Antibody mutations at the surface of a bacterial TfoX N-terminal domain

The site on this TfoX N-terminal domain-containing protein posed a mixed chemical problem. Aromatic and aliphatic side chains lay among charged groups, amides and exposed loop backbone, so an antibody had to cover greasy surface without leaving polar atoms unpaired. All structures and changes in binding described here were computed, and none was measured.

Target sequence: MKTPASSNRPRPDPEFPAWVCEQLAELPALKSRPMFGAHGLYSGETFFGIVWQGTLYFRTSPATVADYDAADAGWFQPNPQQALKTYREVPTKVLDHRATLVAWARRALVS

Starting antibody Fv: VH: EVQLQQSGAELVKPGASVKLSCTASGFSIYSYGMHWVKQRPEQGLEWIGRIDLKDRDIKYDPKFQGKATITADTSSNSAYLQLSSLTSEDTAVYYCSRSGPVVGLDYWGQGTLVTVSA VL: DIQMTQSPSSLSASLGGKVTITCKASQDIYEFLAWYQHKPGKGPRLLIHYADYLQPGIPSRFSGSGSGRDYSFSISNLEPEDIATYYCLQILDSFTFGGGTKLEIK

Structure prediction before any mutation:
């Protein structure tokens, strides 16, 4: 199955949050909650990610941030004054491989 | 220039309803959450709820369910708060504000005083 | 439902001094917390977002810190204009204000 971003770039797509949830369905009690133009991702009560405008961001920690830096990942910035630099864009290569995406999500959960 | 202009003060009788307005300029209310906040005399700020037009979602704090109704009109770029079955507990200043994704309430209206008096 | 416990409810301090206000959340809020200043007759003013990011135009004597459930807000070099009530707000899920802290300067 091809991802919604078959050009290797997520696009704004009302179905992208649902697609992300399908890829991450093996996480315990996975859910997505609307956050005005974005969606917050939870496993049980643990918040670990944000979906906004066709892009997926994971919460990072000192243990994980280097992998995002190596991929030159951007960060979540909903406006010029508010950059949440601990939330980093999930690289396209990670999005394209479900097992890798789940592994990165599990690392975001233990932060 | 982001601005939120609220309607003027209201003096209303118990049991009546009132509808307050908040008109935005400098942004589209379709793109931001529009929130209402209550402050009674000598009490703190209380979040009433929000309307999120893009996600088609309206959420209320449980203590305002049945009391408050939040609506919006993109053609006038305005959000509204209707308060029903007014009592003295509804005498307060009501603020509108906006939010973006996971961001706080960054711009606020000037507040509207509602006084419920027999 | 996320509860916010703000302390103290009031405090008094000298000009040029420093004060610290705390908020404790009933669960981890992942730094989705903002601090507001509120003066009578005006709408609240956003000072700090995401726990420690100072809003543009706010003096550097205002600061925030914290993580998990425990957050702090400080004002150094207190000035007369700082007389106000201060609130924390969690913005993770359904917004919840702390109870507020009334600051007086003696």
């Amino acid at each position: 199955m091809k991802t919604p971003a078959s050009s290797n770039r997520p696009r704004p797509d009302p179905e992208f949050p649902a697609w992300v949830c399908e890829q991450l369905a093996e996480l315990p009690a996975l859910k997505s909650r609307p956050m005005f133009g974005a969606h917050g991702l939870y496993s049980g009560e643990t918040f670990f990610g944000i979906v906004w405008q066709g892009t997926l961001y994971f919460r990072t920690s000192p243990a994980t941030v280097a992998d995002y830096d190596a991929a030159d990942a951007g960060w979540f910035q909903p406006n010029p004054q508010q950059a949440l630099k601990t939330y980093r864009e999930v690289p396209t290569k990670v999005l394209d491989h479900r097992a890798t995406l789940v592994a990165w999500a599990r690392r975001a959960l233990v932060s | 220039e982001v601005q939120l202009q609220q309607s003027g003060a209201e003096l209303v009788k118990p049991g009546a309803s009132v509808k307050l307005s908040c008109t935005a300029s400098g942004f589209s209310i379709y793109s931001y959450g529009m929130h209402w906040v209550k402050q009674r005399p000598e009490q703190g700020l209380e979040w009433i709820g929000r309307i999120d037009l893009k996600d088609r979602d309206i959420k209320y704090d449980p203590k305002f369910q049945g009391k408050a109704t939040i609506t919006a009109d993109t053609s006038s770029n305005s959000a509204y708060l209707q308060l029903s079955s007014l009592t003295s507990e509804d005498t307060a200043v009501y603020y509108c504000s906006r939010s973006g994704p996971v961001v706080g309430l960054d711009y606020w209206g000037q507040g509207t005083l509602v006084t419920v008096s027999a | 439902d996320i509860q916010m416990t703000q302390s103290p409810s009031s405090l008094s301090a000298s000009l040029g001094g420093k004060v610290t206000i705390t908020c404790k959340a009933s669960q981890d809020i992942y730094e989705f917390l903002a601090w507001y200043q509120h003066k009578p007759g005006k709408g609240p003013r956003l000072l700090i977002h995401y726990a420690d990011y100072l809003q543009p135009g706010i003096p550097s004597r205002f600061s925030g810190s914290g993580s998990g459930r425990d957050y702090s807000f400080s004002i150094s070099n207190l000035e007369p204009e700082d007389i106000a009530t201060y609130y924390c707000l969690q913005i993770l899920d359904s917004f919840t204000f702390g109870g507020g802290t009334k600051l007086e300067i003696k």

Residues are numbered sequentially along each chain. Each variant was made from and compared with the parent, the best design up to that point.

1. Light-chain Y30N and Y50W together sharply lowered computed binding. N30 still touched target F47 but lost the tyrosine's hydrogen bond to its backbone and the contact with target R59. W50 reached target P78, Q82 and A83 while giving up Y87 and a hydrogen bond to T86. Either exchange could have been costly, and neither was kept.

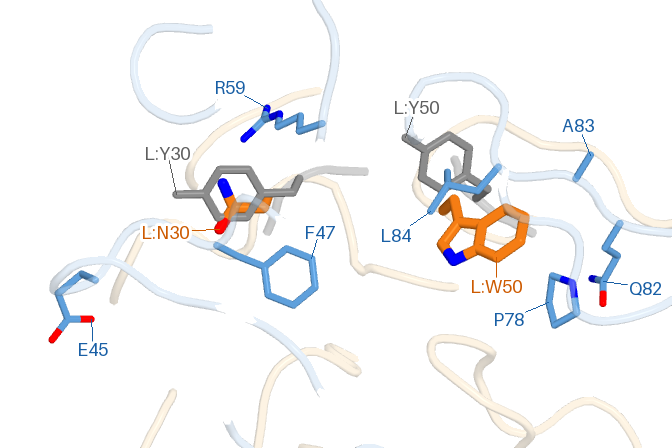
Light-chain Y30N and Y50W near target F47, R59, P78 and L84, with old side chains gray, new ones orange and target residues blue. The close-ups each come from a single predicted structure, whose polar contacts are dashed; the text goes by what most predictions agree on, which may be fewer bonds.

2. With light-chain Y30F and Y53N, computed binding went up. Lacking a hydroxyl, F30 lost the backbone hydrogen bond but lay against target T46 and F47. N53 only grazed target A83, whose backbone the tyrosine had bonded. Elsewhere, heavy-chain P101 gained target P78. These contacts did not readily explain the improvement, but the pair entered the parent.

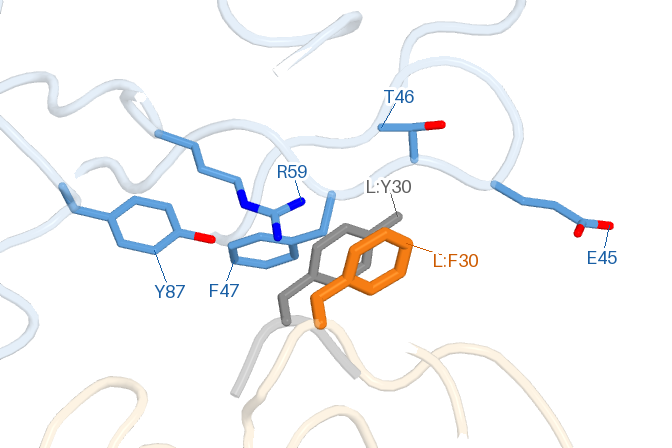
Light-chain Y30F beside target T46, F47 and R59.

3. Heavy-chain S99E, in CDR-H3, was expected to reduce affinity. Glutamate pressed against target F36, which serine had scarcely reached, while heavy-chain D52 and D55 lost hydrogen bonds to the backbone of target F36 and G37. The larger side chain may have disturbed the seating of that loop. Serine stayed.

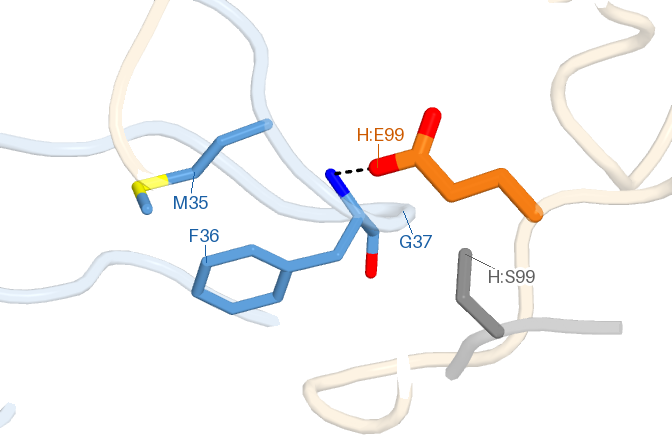
Heavy-chain S99E beside target M35, F36 and G37.

4. Heavy-chain R98K left predicted affinity essentially unchanged. Neither residue made lasting contact with the target, and both carry a positive charge, which probably explained the indifference. The parent kept arginine.

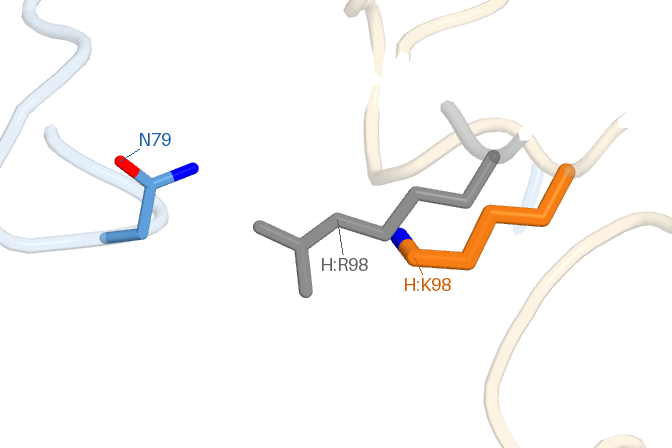
Heavy-chain R98K with target N79.

5. Computed binding also held level with heavy-chain D55Y, in CDR-H2. Aspartate had hydrogen-bonded to the backbone of target F36 and G37; tyrosine instead rested on target P34, G37 and H39. Heavy-chain K54 gained a salt bridge to target D13, while heavy-chain V102 lost hydrophobic contacts. Gains and losses apparently balanced, and the mutation was not adopted.

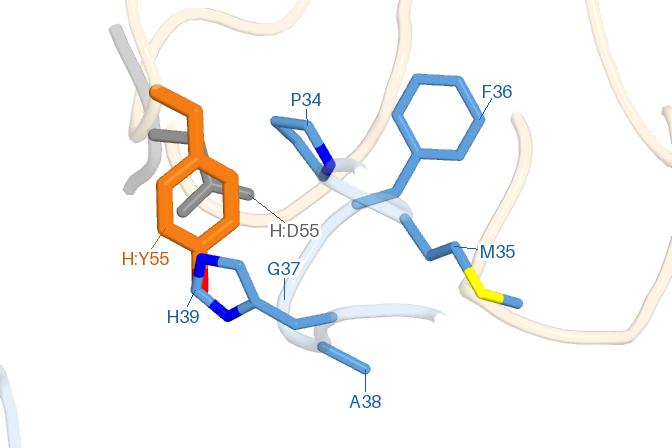
Heavy-chain D55Y beside target P34, F36, G37 and H39.

6. Heavy-chain S99D was expected to reduce affinity greatly. Like glutamate, aspartate met target F36, and heavy-chain D52 again lost its hydrogen bond to that residue's backbone. Crowding was a plausible cause, perhaps worsened by placing a carboxylate against a nonpolar ring. The parent was unchanged.

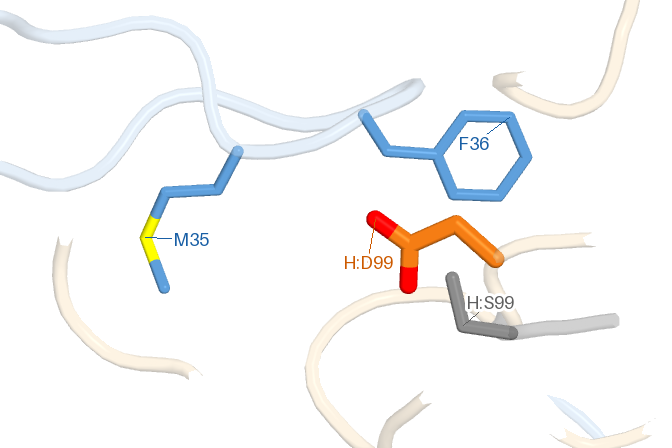
Heavy-chain S99D beside target M35 and F36.

7. Heavy-chain P101I was expected to enhance affinity. Proline had touched target W52 and P78; isoleucine kept both and added F36, A38 and F76. Its branched hydrocarbon side chain seemed to fill this largely aromatic patch better, outweighing some contacts lost by neighbouring residues. I101 was carried forward.

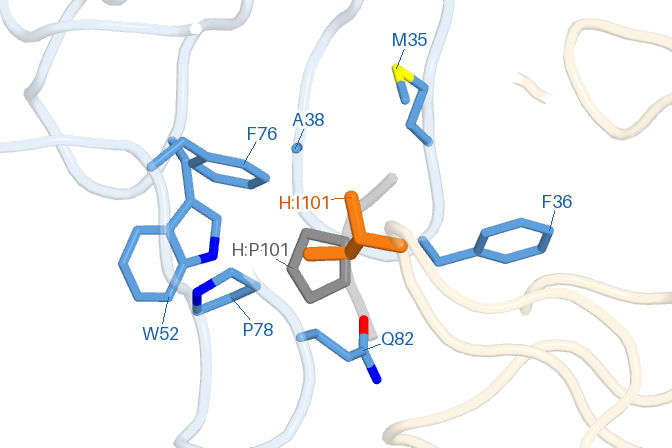
Heavy-chain P101I among target F36, A38, W52, F76 and P78.

8. Combining heavy-chain S99E with light-chain N53F drove computed binding far down. F53 gained contact with target L84. E99 again pressed on target F36, and heavy-chain R50 and D52 lost interactions with that residue. Glutamate's earlier behaviour made it the likelier culprit, although the effects were not separated. Both mutations were dropped.

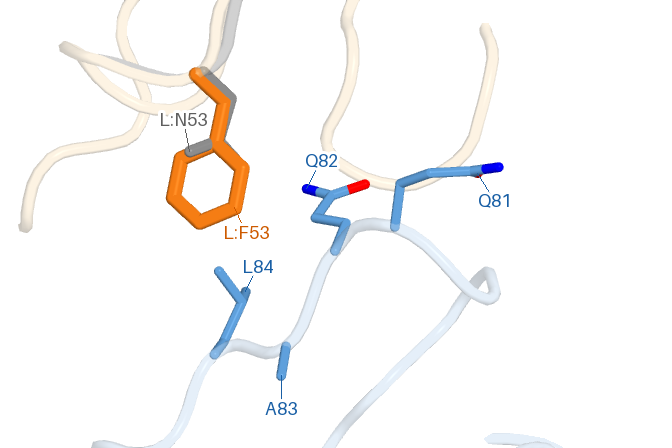
Light-chain N53F near target Q82, A83 and L84, with the old binder laid onto the new pose.

9. Heavy-chain V103E with light-chain F30Y and N53F raised computed binding. E103 exchanged valine's contact with target Q82 for a hydrogen bond to target N79. F53 now lay against Q82, to which light-chain H49 also hydrogen-bonded. Restored Y30 regained the target F47 backbone bond and R59 contact. Better pairing of polar groups may have helped, though no single mutation could be credited. All three joined the parent.

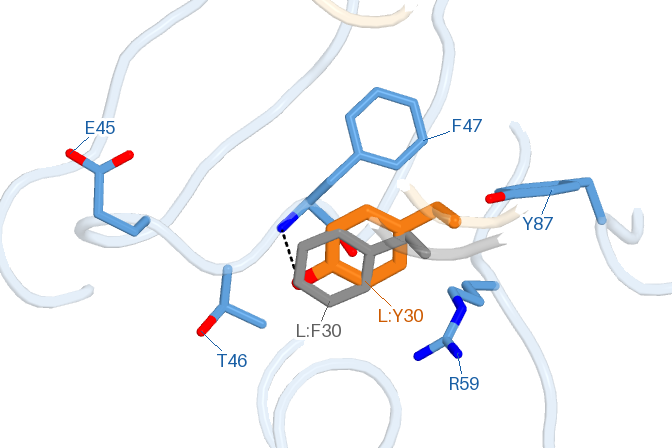
Light-chain F30Y beside target T46, F47 and R59.

10. A large fall in computed binding followed heavy-chain G33P, in CDR-H1. Glycine had lightly brushed target F36, whereas proline made no stable contact, and heavy-chain R50 and D52 both lost hold of F36. Proline's ring and restricted backbone probably distorted the space around this phenylalanine. Glycine was retained.

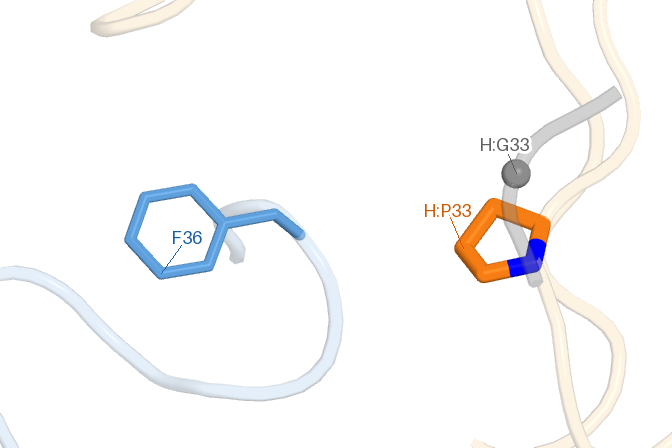
Heavy-chain G33P with target F36.

11. Heavy-chain S99F with light-chain Y50F and F53L was expected to weaken affinity severely. F99 met target F36, F50 added target F76 and P78, and L53 also reached P78. Despite this extra packing, heavy-chain D52 and D55 lost their bonds to the target backbone. The pattern suggested that bulk at position 99 was troublesome even without charge, though the light-chain mutations may have contributed. None was kept.

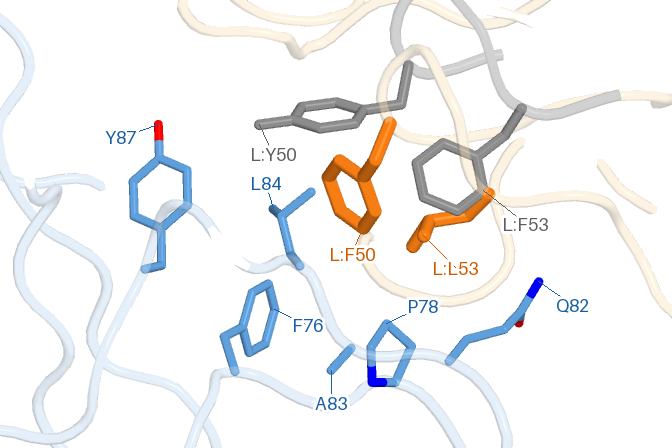
Light-chain Y50F and F53L near target F76, P78, Q82 and L84.

12. Computed binding dropped steeply with heavy-chain S99E, G100Q and I101P. E99 hydrogen-bonded to the target F36 backbone, but heavy-chain D52 no longer did. Q100 found no steady partner, and P101 touched F36 while surrendering isoleucine's contacts with target A38, W52 and F76. The result agreed with the earlier single mutations at 99 and 101, left Q100's role unknown, and did not alter the parent.

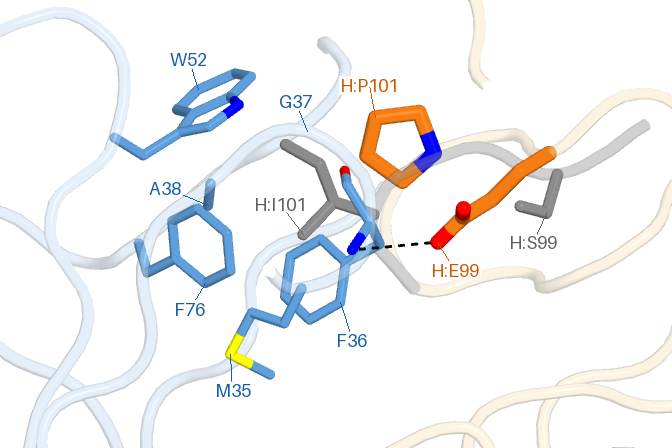
Heavy-chain I101P and S99E near target F36, A38, W52 and F76.

13. Heavy-chain R50L and light-chain L92P were together expected to reduce affinity substantially. L50 still touched target F36, as arginine had. In CDR-L3, P92 met target M35 instead of F47, and light-chain F32 lost M35. Uncovering part of the F47 ring or stiffening the loop might have been responsible, but R50L could not be excluded. Both were discarded.

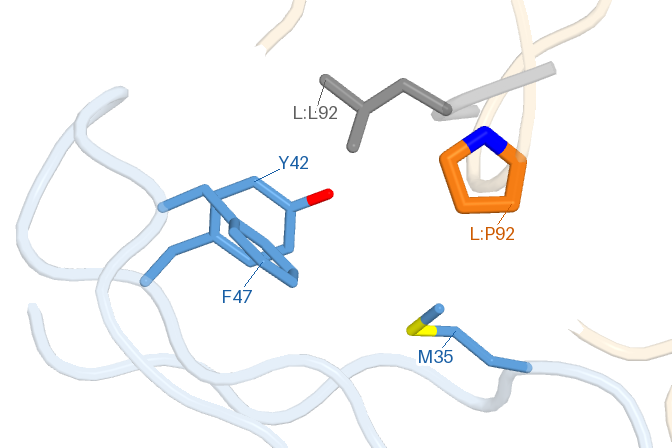
Light-chain L92P near target M35, Y42 and F47.

14. Heavy-chain V102A sent computed binding sharply down. Valine had rested on target P78 and L84, whereas alanine touched F76. Heavy-chain I101 gained contacts, but CDR-H2 lost several with target P34 and F36. Removing two methyl groups seemed to take away a hydrophobic support and let the interface shift. Valine remained.

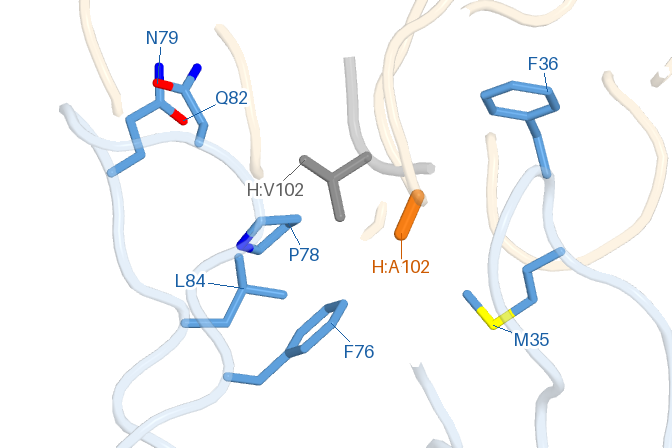
Heavy-chain V102A near target F76, P78 and L84.

15. Light-chain Y50D and F95Y brought a large decline in predicted affinity. D50 stayed against target L84, substituting a charge for an aromatic ring beside a hydrocarbon side chain. Y95 lost phenylalanine's contact with target F36. Both mutations added polarity at nonpolar contacts, a likely cost, and both were set aside.

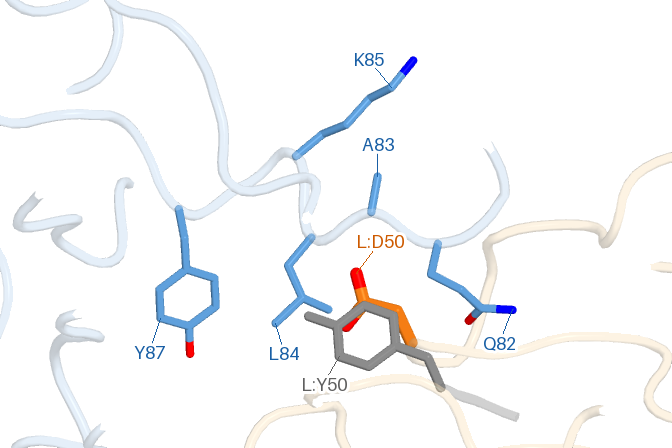
Light-chain Y50D near target Q82, L84 and Y87.

16. For heavy-chain D57T with light-chain F53N, computed binding went down markedly. T57 lost aspartate's contact with target P34, and N53 left target Q82 and merely skimmed A83. The heavy-chain D52 backbone bond also disappeared. Since N53 had appeared in an improved variant before, its effect might have depended on context, or D57T might have dominated. The parent stood.

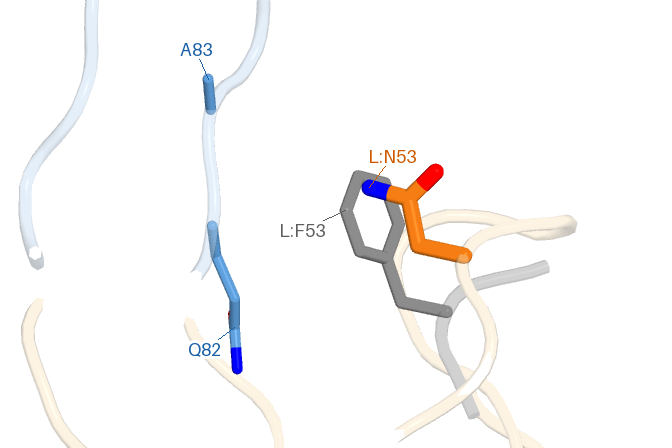
Light-chain F53N beside target Q82 and A83.

17. Heavy-chain R50I, D55T and I101L were expected to reduce affinity. L101 preserved isoleucine's contacts with target A38, W52 and F76. However, I50 lost target F36, and T55 lost both target P34 and the backbone bonds to F36 and G37. The weakened CDR-H2 grip seemed the likelier cause, and the variant was not adopted.

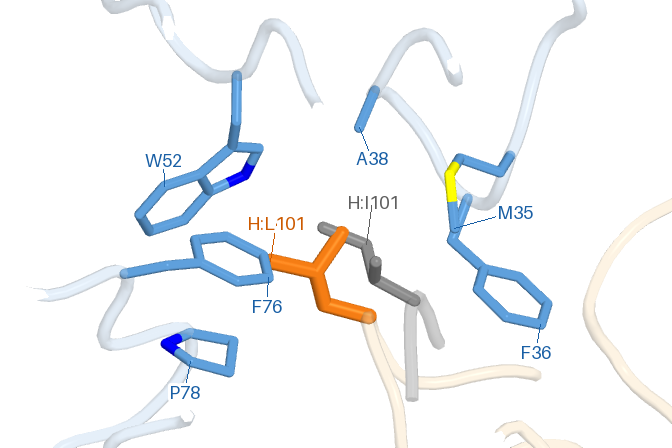
Heavy-chain I101L among target A38, W52 and F76.

The best design was variant 9, which differed from the start by heavy-chain P101I and V103E and light-chain Y53F. Its interface was modelled with confidence, and its predicted binding was far better than that of the starting antibody.

Final sequence: VH: EVQLQQSGAELVKPGASVKLSCTASGFSIYSYGMHWVKQRPEQGLEWIGRIDLKDRDIKYDPKFQGKATITADTSSNSAYLQLSSLTSEDTAVYYCSRSGIVEGLDYWGQGTLVTVSA VL: DIQMTQSPSSLSASLGGKVTITCKASQDIYEFLAWYQHKPGKGPRLLIHYADFLQPGIPSRFSGSGSGRDYSFSISNLEPEDIATYYCLQILDSFTFGGGTKLEIK

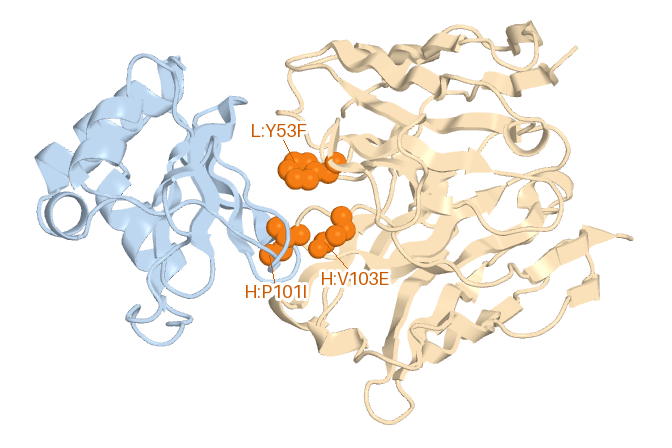
The final complex, with the target pale blue, the binder pale orange and side chains that differ from the start as orange spheres.

The predictions favored a close fit around target F36, with heavy-chain R50 and light-chain F95 against it, heavy-chain D52 and D55 bonding to the loop backbone, and heavy-chain D57 beside target P34. Tyrosine was tolerated at heavy-chain 55. They also favored branched hydrophobic side chains in CDR-H3: I101 against target A38, W52 and F76, and V102 against target P78 and L84.

On the light chain, the preferred model covered target F47 with aromatic Y30 and F32 and aliphatic L92, and placed rings at 50 and 53 against target L84 and Q82. Polar partners completed the site: heavy-chain E103 for target N79, light-chain H49 for target Q82, and light-chain D93 for target R33. Several of these preferences rested on combined mutations or modelled contacts alone.

The predictions argued against enlarging heavy-chain S99, putting proline at heavy-chain 33, shrinking heavy-chain V102 and, less certainly, adding polarity at light-chain 50 and 95. Extra packing generally did not pay when the hold on the target F36 loop loosened.